Designing a minibinder against a HicB-like antitoxin domain

This site asked a binder to cover nonpolar surface while accommodating the charges around it. The target, a HicB-like antitoxin domain-containing protein from Bacillota, presented strands and helices on which phenylalanine, valine and cysteine lay among acidic and basic side chains. Burying the first group tends to pay, whereas burying the second costs hydration unless a polar partner is supplied.

Target: MDKNLVTYGAIFTKEDDDRFSIEIPDVDGAFTCADSITEGVNNCQEVIGVCLYNKEEYPVASEINPKSLNDNQFLIYINVYLPYQFSKTKEVYKNKMLTVPVWLEALGKEKNINFSRVLQEALKKELKIK

Starting 67-residue helical minibinder: SFYLKISKDMSVIELKKAIHEIYKEEGQEKLIEVLEEVIKDEGGVNEKQKNFLETLLRFLKRKEKRN

Modelled complex:
Amino acid sequence: MDKNLVTYGAIFTKEDDDRFSIEIPDVDGAFTCADSITEGVNNCQEVIGVCLYNKEEYPVASEINPKSLNDNQFLIYINVYLPYQFSKTKEVYKNKMLTVPVWLEALGKEKNINFSRVLQEALKKELKIK
Amino acid sequence: SFYLKISKDMSVIELKKAIHEIYKEEGQEKLIEVLEEVIKDEGGVNEKQKNFLETLLRFLKRKEKRN
Repeated sequence: MDKNLVTYGAIFTKEDDDRFSIEIPDVDGAFTCADSITEGVNNCQEVIGVCLYNKEEYPVASEINPKSLNDNQFLIYINVYLPYQFSKTKEVYKNKMLTVPVWLEALGKEKNINFSRVLQEALKKELKIK
Repeated sequence: SFYLKISKDMSVIELKKAIHEIYKEEGQEKLIEVLEEVIKDEGGVNEKQKNFLETLLRFLKRKEKRN
């Protein structure tokens, strides 16, 4: 059995606001949500990677009966190349304590700026990283 | 604290990792409590994070009710 490639069924439930909640019954703790099916599939691949990371054995994939689904649900089988997803899960982030002028922090908070994302983008630019 | 890491500075993958770690360590009931607290904390998360967390919270509450 190829341990690098797994497939699990994901149950998408369409919510009243046209978003999706998603669970993967065979993988304990594997749930997510998305604004679109494409985003949902990507999120499923990521959460499967997170849930299986460092596990010695993977859960057995079951065949989900489509007739057991409600009218607002559908099934997508998610194929995951685990080495790729594990490399993303390995990523280590550190909290950094930084000082900024009070007026700058206040304006940033007022505009709902993600300071971590801005810092990472600025560092990538200075380092000439894509 | 672990709960302080659910913030508007988090990337999507970081948010998923944090949610999964809370679930693993403390269970679904505690995760629901944390999500409710984070959503109520004004200015703690951005709009996209808030929408994601609210959708997930509704799902978890329905799942808890069925079980």

Every structure and binding effect described here came from a computational prediction, and none was measured. Each mutant was built from, and compared with, the best design so far, called the incumbent. Mutations always refer to the binder.

1. The first mutant combined K16→Q and F52→W. K16 had hydrogen-bonded to target N43 and formed a salt bridge with E46, while F52 lay against target C33. Predicted binding was stronger, and this became the incumbent. In a shifted pose, Q16 hydrogen-bonded to target T32 and touched V47, while W52 covered target T32 and C33 and hydrogen-bonded to the C33 backbone. Either new anchor on this strand might have helped.

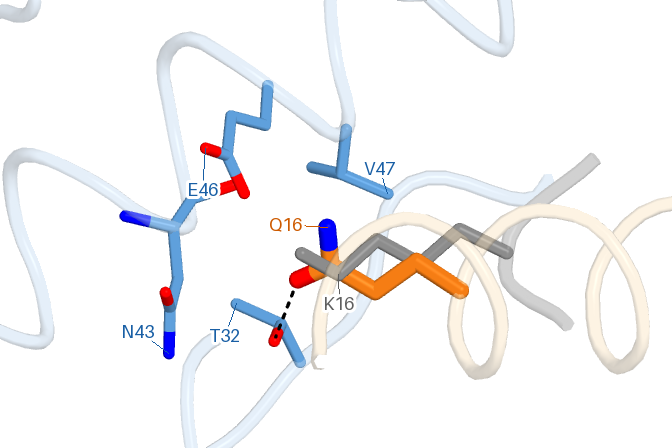
K16→Q near target T32, N43, E46 and V47, with the old side chain gray, the new one orange and target residues blue. Here and below, any dashes link polar atoms that lie close in one sampled model; some don't hold up in repeat predictions, and the text doesn't count them.

2. I13→L and H20→Y altered helix 1, where I13 had rested on target E46, K88 and V92, and H20 on V50 and C51. Predicted affinity increased, and both were kept. The pose moved again. L13 retained the same partners, while Y20 added contact with target G29 and a hydrogen bond to K55. The larger ring plausibly filled the site better, though its contribution was not isolated.

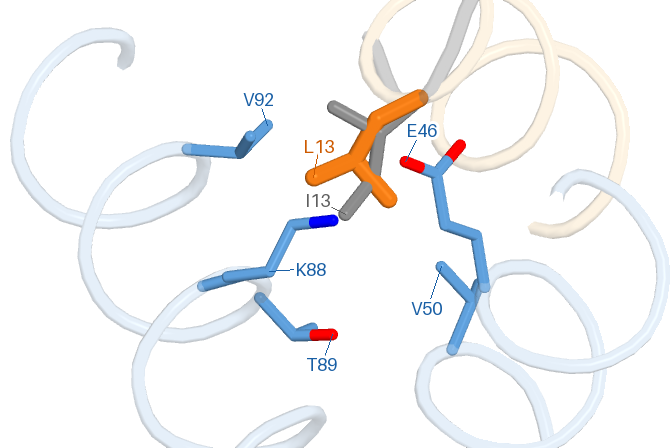
I13→L beside target E46, K88 and V92.

3. Y20→F removed the hydroxyl that bonded to target K55 from a ring lying on G29, V50 and C51. Predicted binding was essentially unchanged, so Y20 stayed. F20 preserved the packing, suggesting that the ring mattered more than the hydrogen bond.

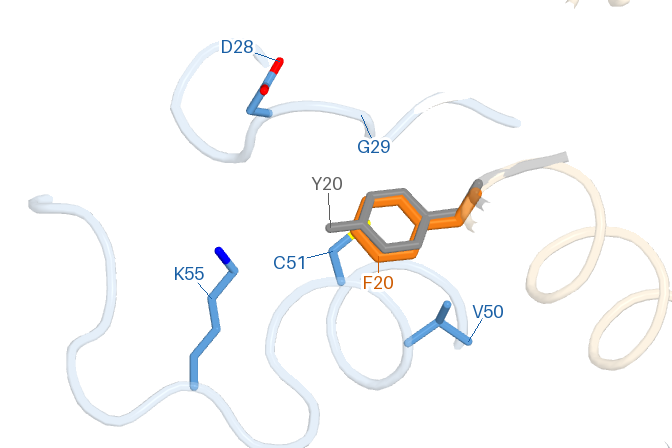
Y20→F among target G29, V50, C51 and K55.

4. W52→M and L60→E replaced the helix 3 residues covering target T32 and C33, and target F31, respectively. The pair was predicted to weaken binding severely and was dropped. No reliable pose emerged. A carboxylate beside F31 could have been costly, as could losing the indole.

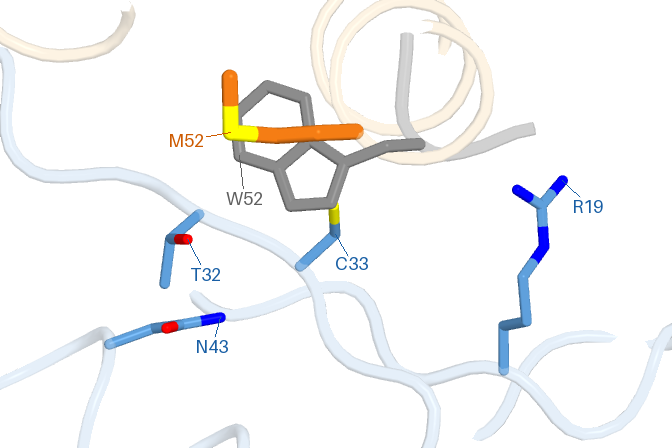
W52→M near target T32 and C33.

5. K5→Y changed a loop residue with no persistent target contact, and W52→F removed the indole bonded to the target's C33 backbone. Predicted affinity held about level, and the incumbent remained. F52 touched only C33, while binder Y5 and Y3 reached target F115. Either tryptophan was dispensable or the new loop contacts made up for it.

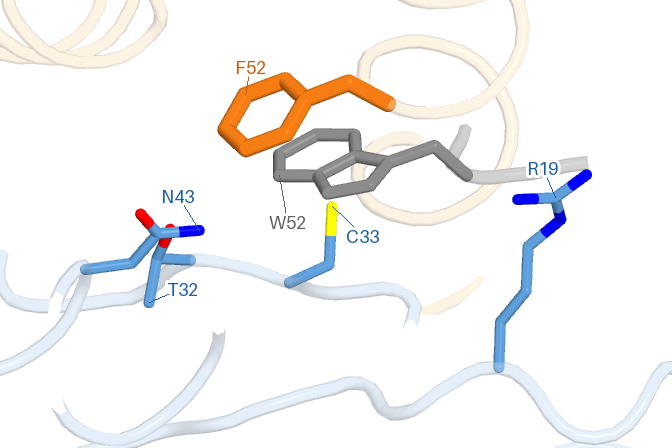
W52→F beside target T32 and C33.

6. This mutant carried Q16→W, Y20→V, K48→Y and F59→S. On the target, Q16 had engaged T32 and V47, Y20 had covered the V50 patch, K48 had grazed D35 and E39, and F59 had spanned S21, E23 and F31. Predicted binding was far weaker, and the set was discarded. The complex could not be modelled with confidence. Crowding at 16 and lost packing at 20 and 59 were all possible causes.

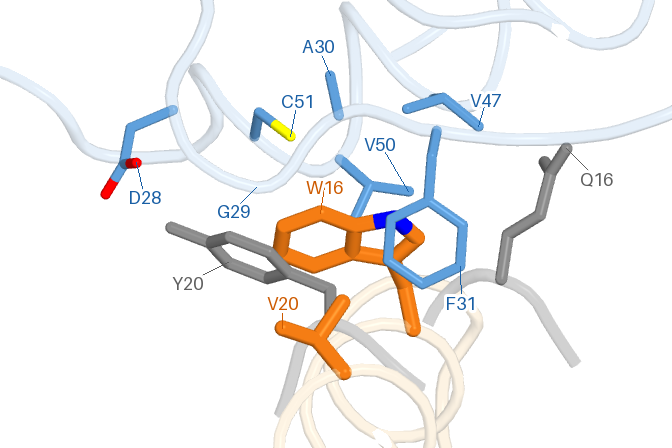
Q16→W and Y20→V near target G29, F31, V47, V50 and C51.

7. L13→R and Q16→G replaced a leucine against target E46, K88 and V92 and the glutamine bonded to target T32. Predicted affinity fell sharply, and neither was retained. R13 gained a salt bridge to target E46 and hydrogen bonds to Q85 and T89, but G16 only brushed V50, and the shifted binder lost packing on target F31 and T32. The new polar bonds apparently could not compensate, and glycine may also have destabilized the helix.

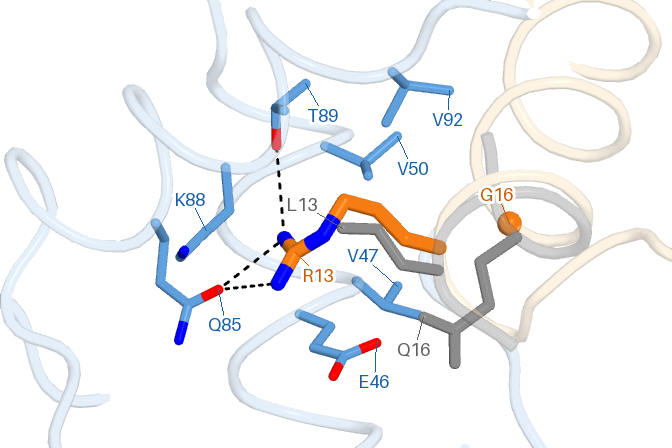
L13→R and Q16→G near target E46, V47, Q85, K88, T89 and V92.

8. L4→F changed a loop residue lacking a steady partner, while Y20→N removed the ring from target G29, V50 and C51. The mutant was predicted to diminish binding and was set aside. F4 scarcely reached target T99, and N20 kept only V50. Since phenylalanine had been tolerated at 20, lost ring coverage was the likeliest explanation.

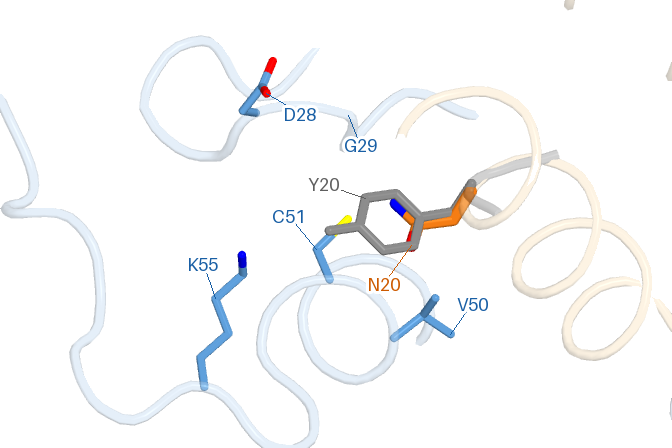
Y20→N beside target G29, V50, C51 and K55.

9. V12→Y, K48→E, L56→F and F59→A came together. V12 had lightly touched target N43 and E46, and K48 target D35 and E39. L56 had sat on target F31 and T32, and F59 on S21, E23 and F31. Predicted binding was much weaker, leaving the incumbent in place. Y12 and E48 found no stable partners, F56 kept its neighbors, and A59 touched only S21. As the pose shifted, binder Y23 and L31 also left target F31, suggesting that the cluster around that ring had been disrupted.

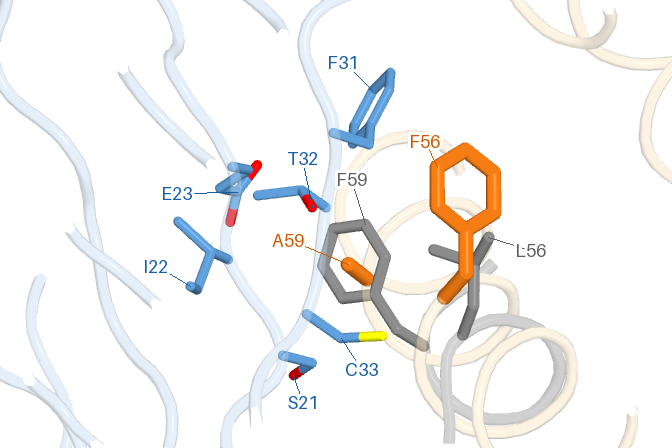
F59→A and L56→F near target S21, E23, F31 and T32.

10. K17→V replaced a helix 1 lysine lying across target V50 and V92. This was predicted to boost binding, and the mutant became the incumbent. V17 kept those contacts and added target Y93, which binder E21 now also touched. A compact hydrocarbon probably suited this nonpolar patch better than a flexible, charged chain.

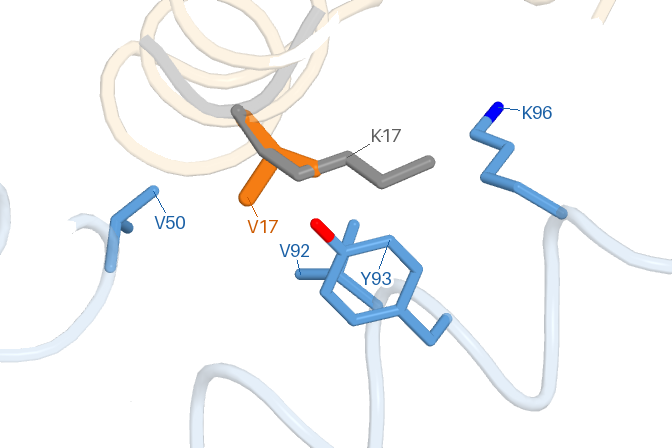
K17→V among target V50, V92 and Y93.

11. Y23→H and F59→K changed residues flanking target F31. Y23 had also contacted target G29 and hydrogen-bonded to D28, while F59 had also touched S21 and E23. Predicted affinity decreased, so both were dropped. H23 lost D28, and K59 left F31 while gaining a salt bridge to target E23 and a hydrogen bond to T13. Those bonds may not have repaid the loss of the D28 contact and of nonpolar surface.

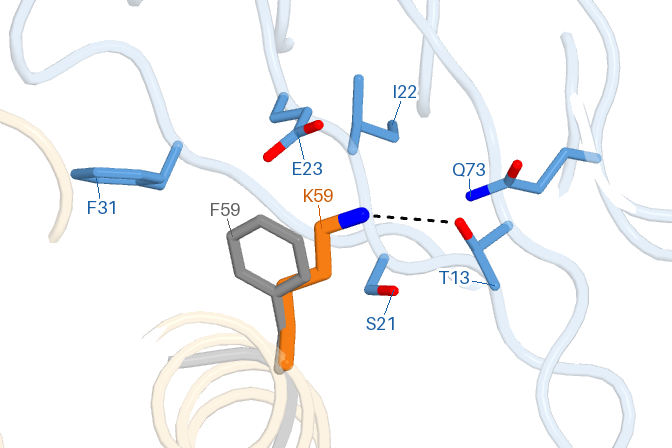
F59→K near target T13, S21, E23 and F31.

12. Q16→E introduced charge where glutamine met target T32 and V47, and F59→L shrank the residue over target S21, E23 and F31. Predicted binding barely moved, and the incumbent stood. E16 preserved the T32 hydrogen bond, though close to the like charge of target E46. L59 lost F31, but binder I19 gained it. Similar shape at 16 and retained hydrophobicity at 59 seemed sufficient.

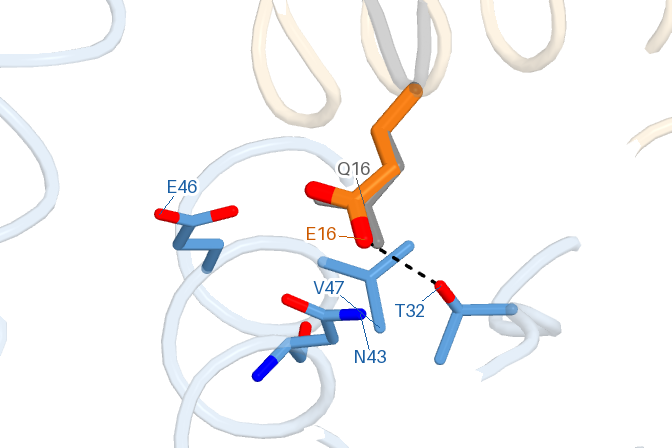
Q16→E beside target T32, N43, E46 and V47.

13. L56→H and L60→V altered leucines on target F31, the first of which also touched T32. They were predicted to weaken binding greatly and were not kept. H56 retained only F31, V60 no longer held any contact, and binder Y23 slipped off F31. Added polarity and shortened reach probably loosened this cluster, in unknown proportions.

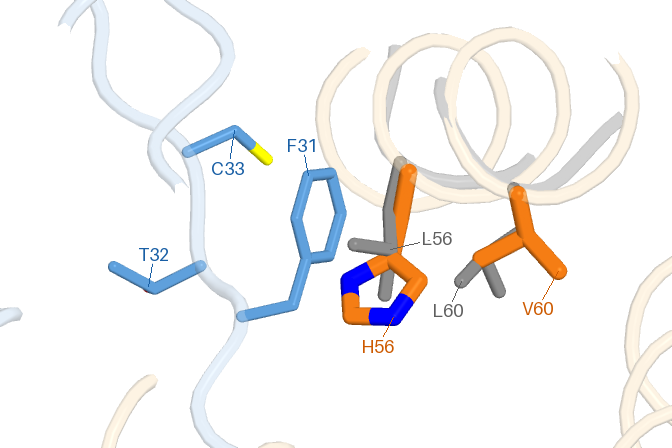
L56→H and L60→V near target F31, T32 and C33.

14. The next mutant carried I19→F, Y23→E, K24→I and R62→Y. I19 had skimmed target F31, Y23 had engaged target D28, G29 and F31, and K24 had no regular partner. R62 had formed a salt bridge with target E15 and a hydrogen bond with S21. Predicted affinity dropped steeply, and the incumbent was retained. In the altered pose, E23 touched only F31, and the other new residues made no lasting contact. Placing an acid near target D28 and removing the R62 bonds could each have hurt.

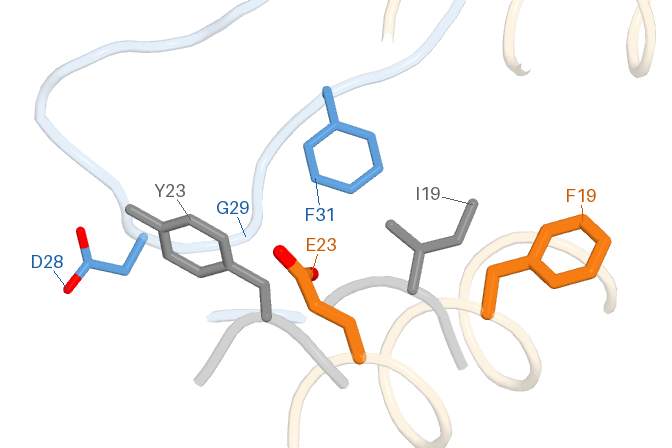
Y23→E and I19→F near target D28, G29 and F31.

15. S7→N and V45→I, at loop positions without steady contacts, accompanied T55→D and F59→L. T55 had rested on target C33, and F59 on target S21, E23 and F31. Predicted binding was stronger, and all four passed into the incumbent. N7 and I45 remained unengaged, and L59 kept S21 and E23. D55 formed a salt bridge with target R19 despite lying near E15, while binder K48 paired with target D35. Better charge pairing was a plausible cause, but no mutation could be credited alone.

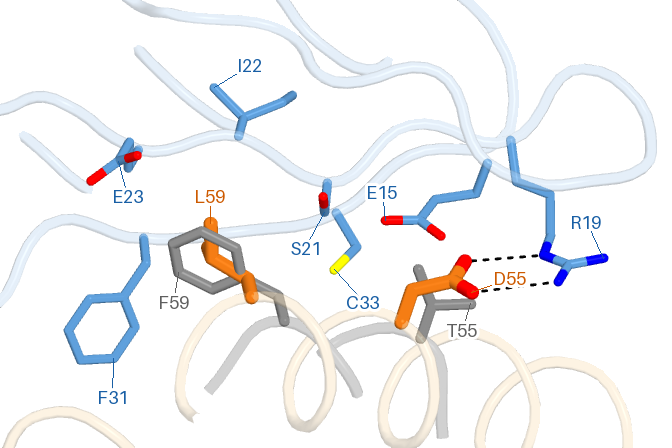
T55→D and F59→L near target E15, R19, S21, E23 and C33.

16. L60→Y put an aromatic ring where leucine met target F31. Predicted affinity decreased, so leucine stayed. Y60 still touched F31, and binder L59 and K63 joined it, but binder I19, Y23 and L31 all lost that contact. The bulkier side chain seemed to displace its neighbors from a well-fitted cluster.

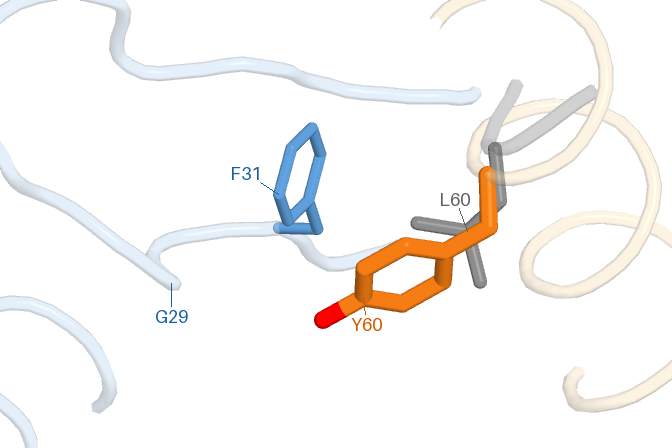
L60→Y beside target G29 and F31.

17. V34→A trimmed a helix 2 residue with no consistent target contact. Predicted binding was about the same, and the mutation was not adopted. A34 likewise stayed clear of the target, and the small contact changes elsewhere had no evident net effect.

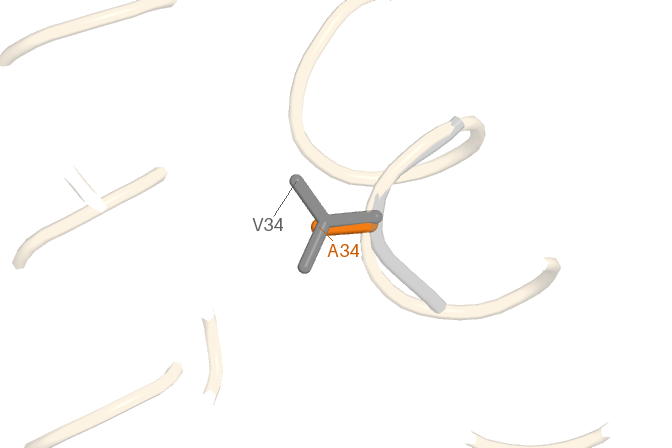
V34→A, with no target residue close enough to be drawn.

18. Q16→R and R66→M replaced a glutamine, by then hydrogen-bonded to target T32 and E46, and an arginine paired with target E23. The mutant was predicted to diminish binding substantially and was dropped. R16 kept T32, hydrogen-bonded to target N43 and formed a salt bridge with E46, whereas M66 lost its partner. Binder I19, K48 and N51 also lost contacts. Arginine's bulk or the missing E23 salt bridge might have been responsible, but the contacts did not settle which.

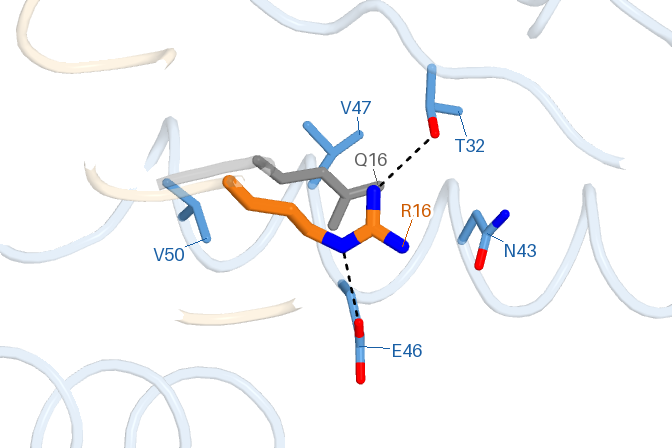
Q16→R among target T32, N43, E46 and V47.

The best design was mutant 15, which carried S7→N, I13→L, K16→Q, K17→V, H20→Y, V45→I, F52→W, T55→D and F59→L. Its interface was modelled with confidence, and its predicted binding was far stronger than that of the starting design.

Final design: SFYLKINKDMSVLELQVAIYEIYKEEGQEKLIEVLEEVIKDEGGINEKQKNWLEDLLRLLKRKEKRN

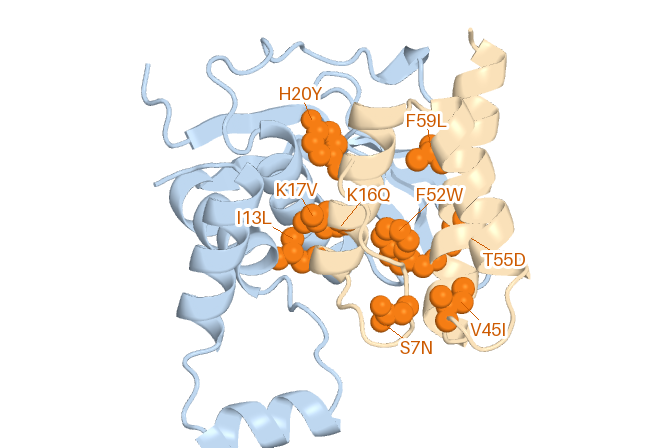
The final complex, with the target pale blue, the binder pale orange and side chains that differ from the start as orange spheres.

The predictions favored a binder that enclosed target F31 with I19, Y23, L31, L56 and L60, with leucine preferred to tyrosine at 60. On helix 1, they favored valine at 17 against target V50, V92 and Y93, and an aromatic ring at 20 over G29, V50 and C51, its hydroxyl optional. The best combinations also had leucine at 13, a glutamine-sized hydrogen-bonding residue at 16 facing target T32, an aromatic at 52 over target C33, and leucine or phenylalanine at 59. Around these, binder K48, D55 and R62 paired with target D35, R19 and E15, and binder K63 and R66 with target E23.

The changes to avoid, inferred mostly from combined mutations, were small residues at 20 or 59, glycine or bulky residues at 16, and polar replacements or size changes at 23 and 60. New salt bridges did not rescue predicted binding in mutants that gave up packing around target F31.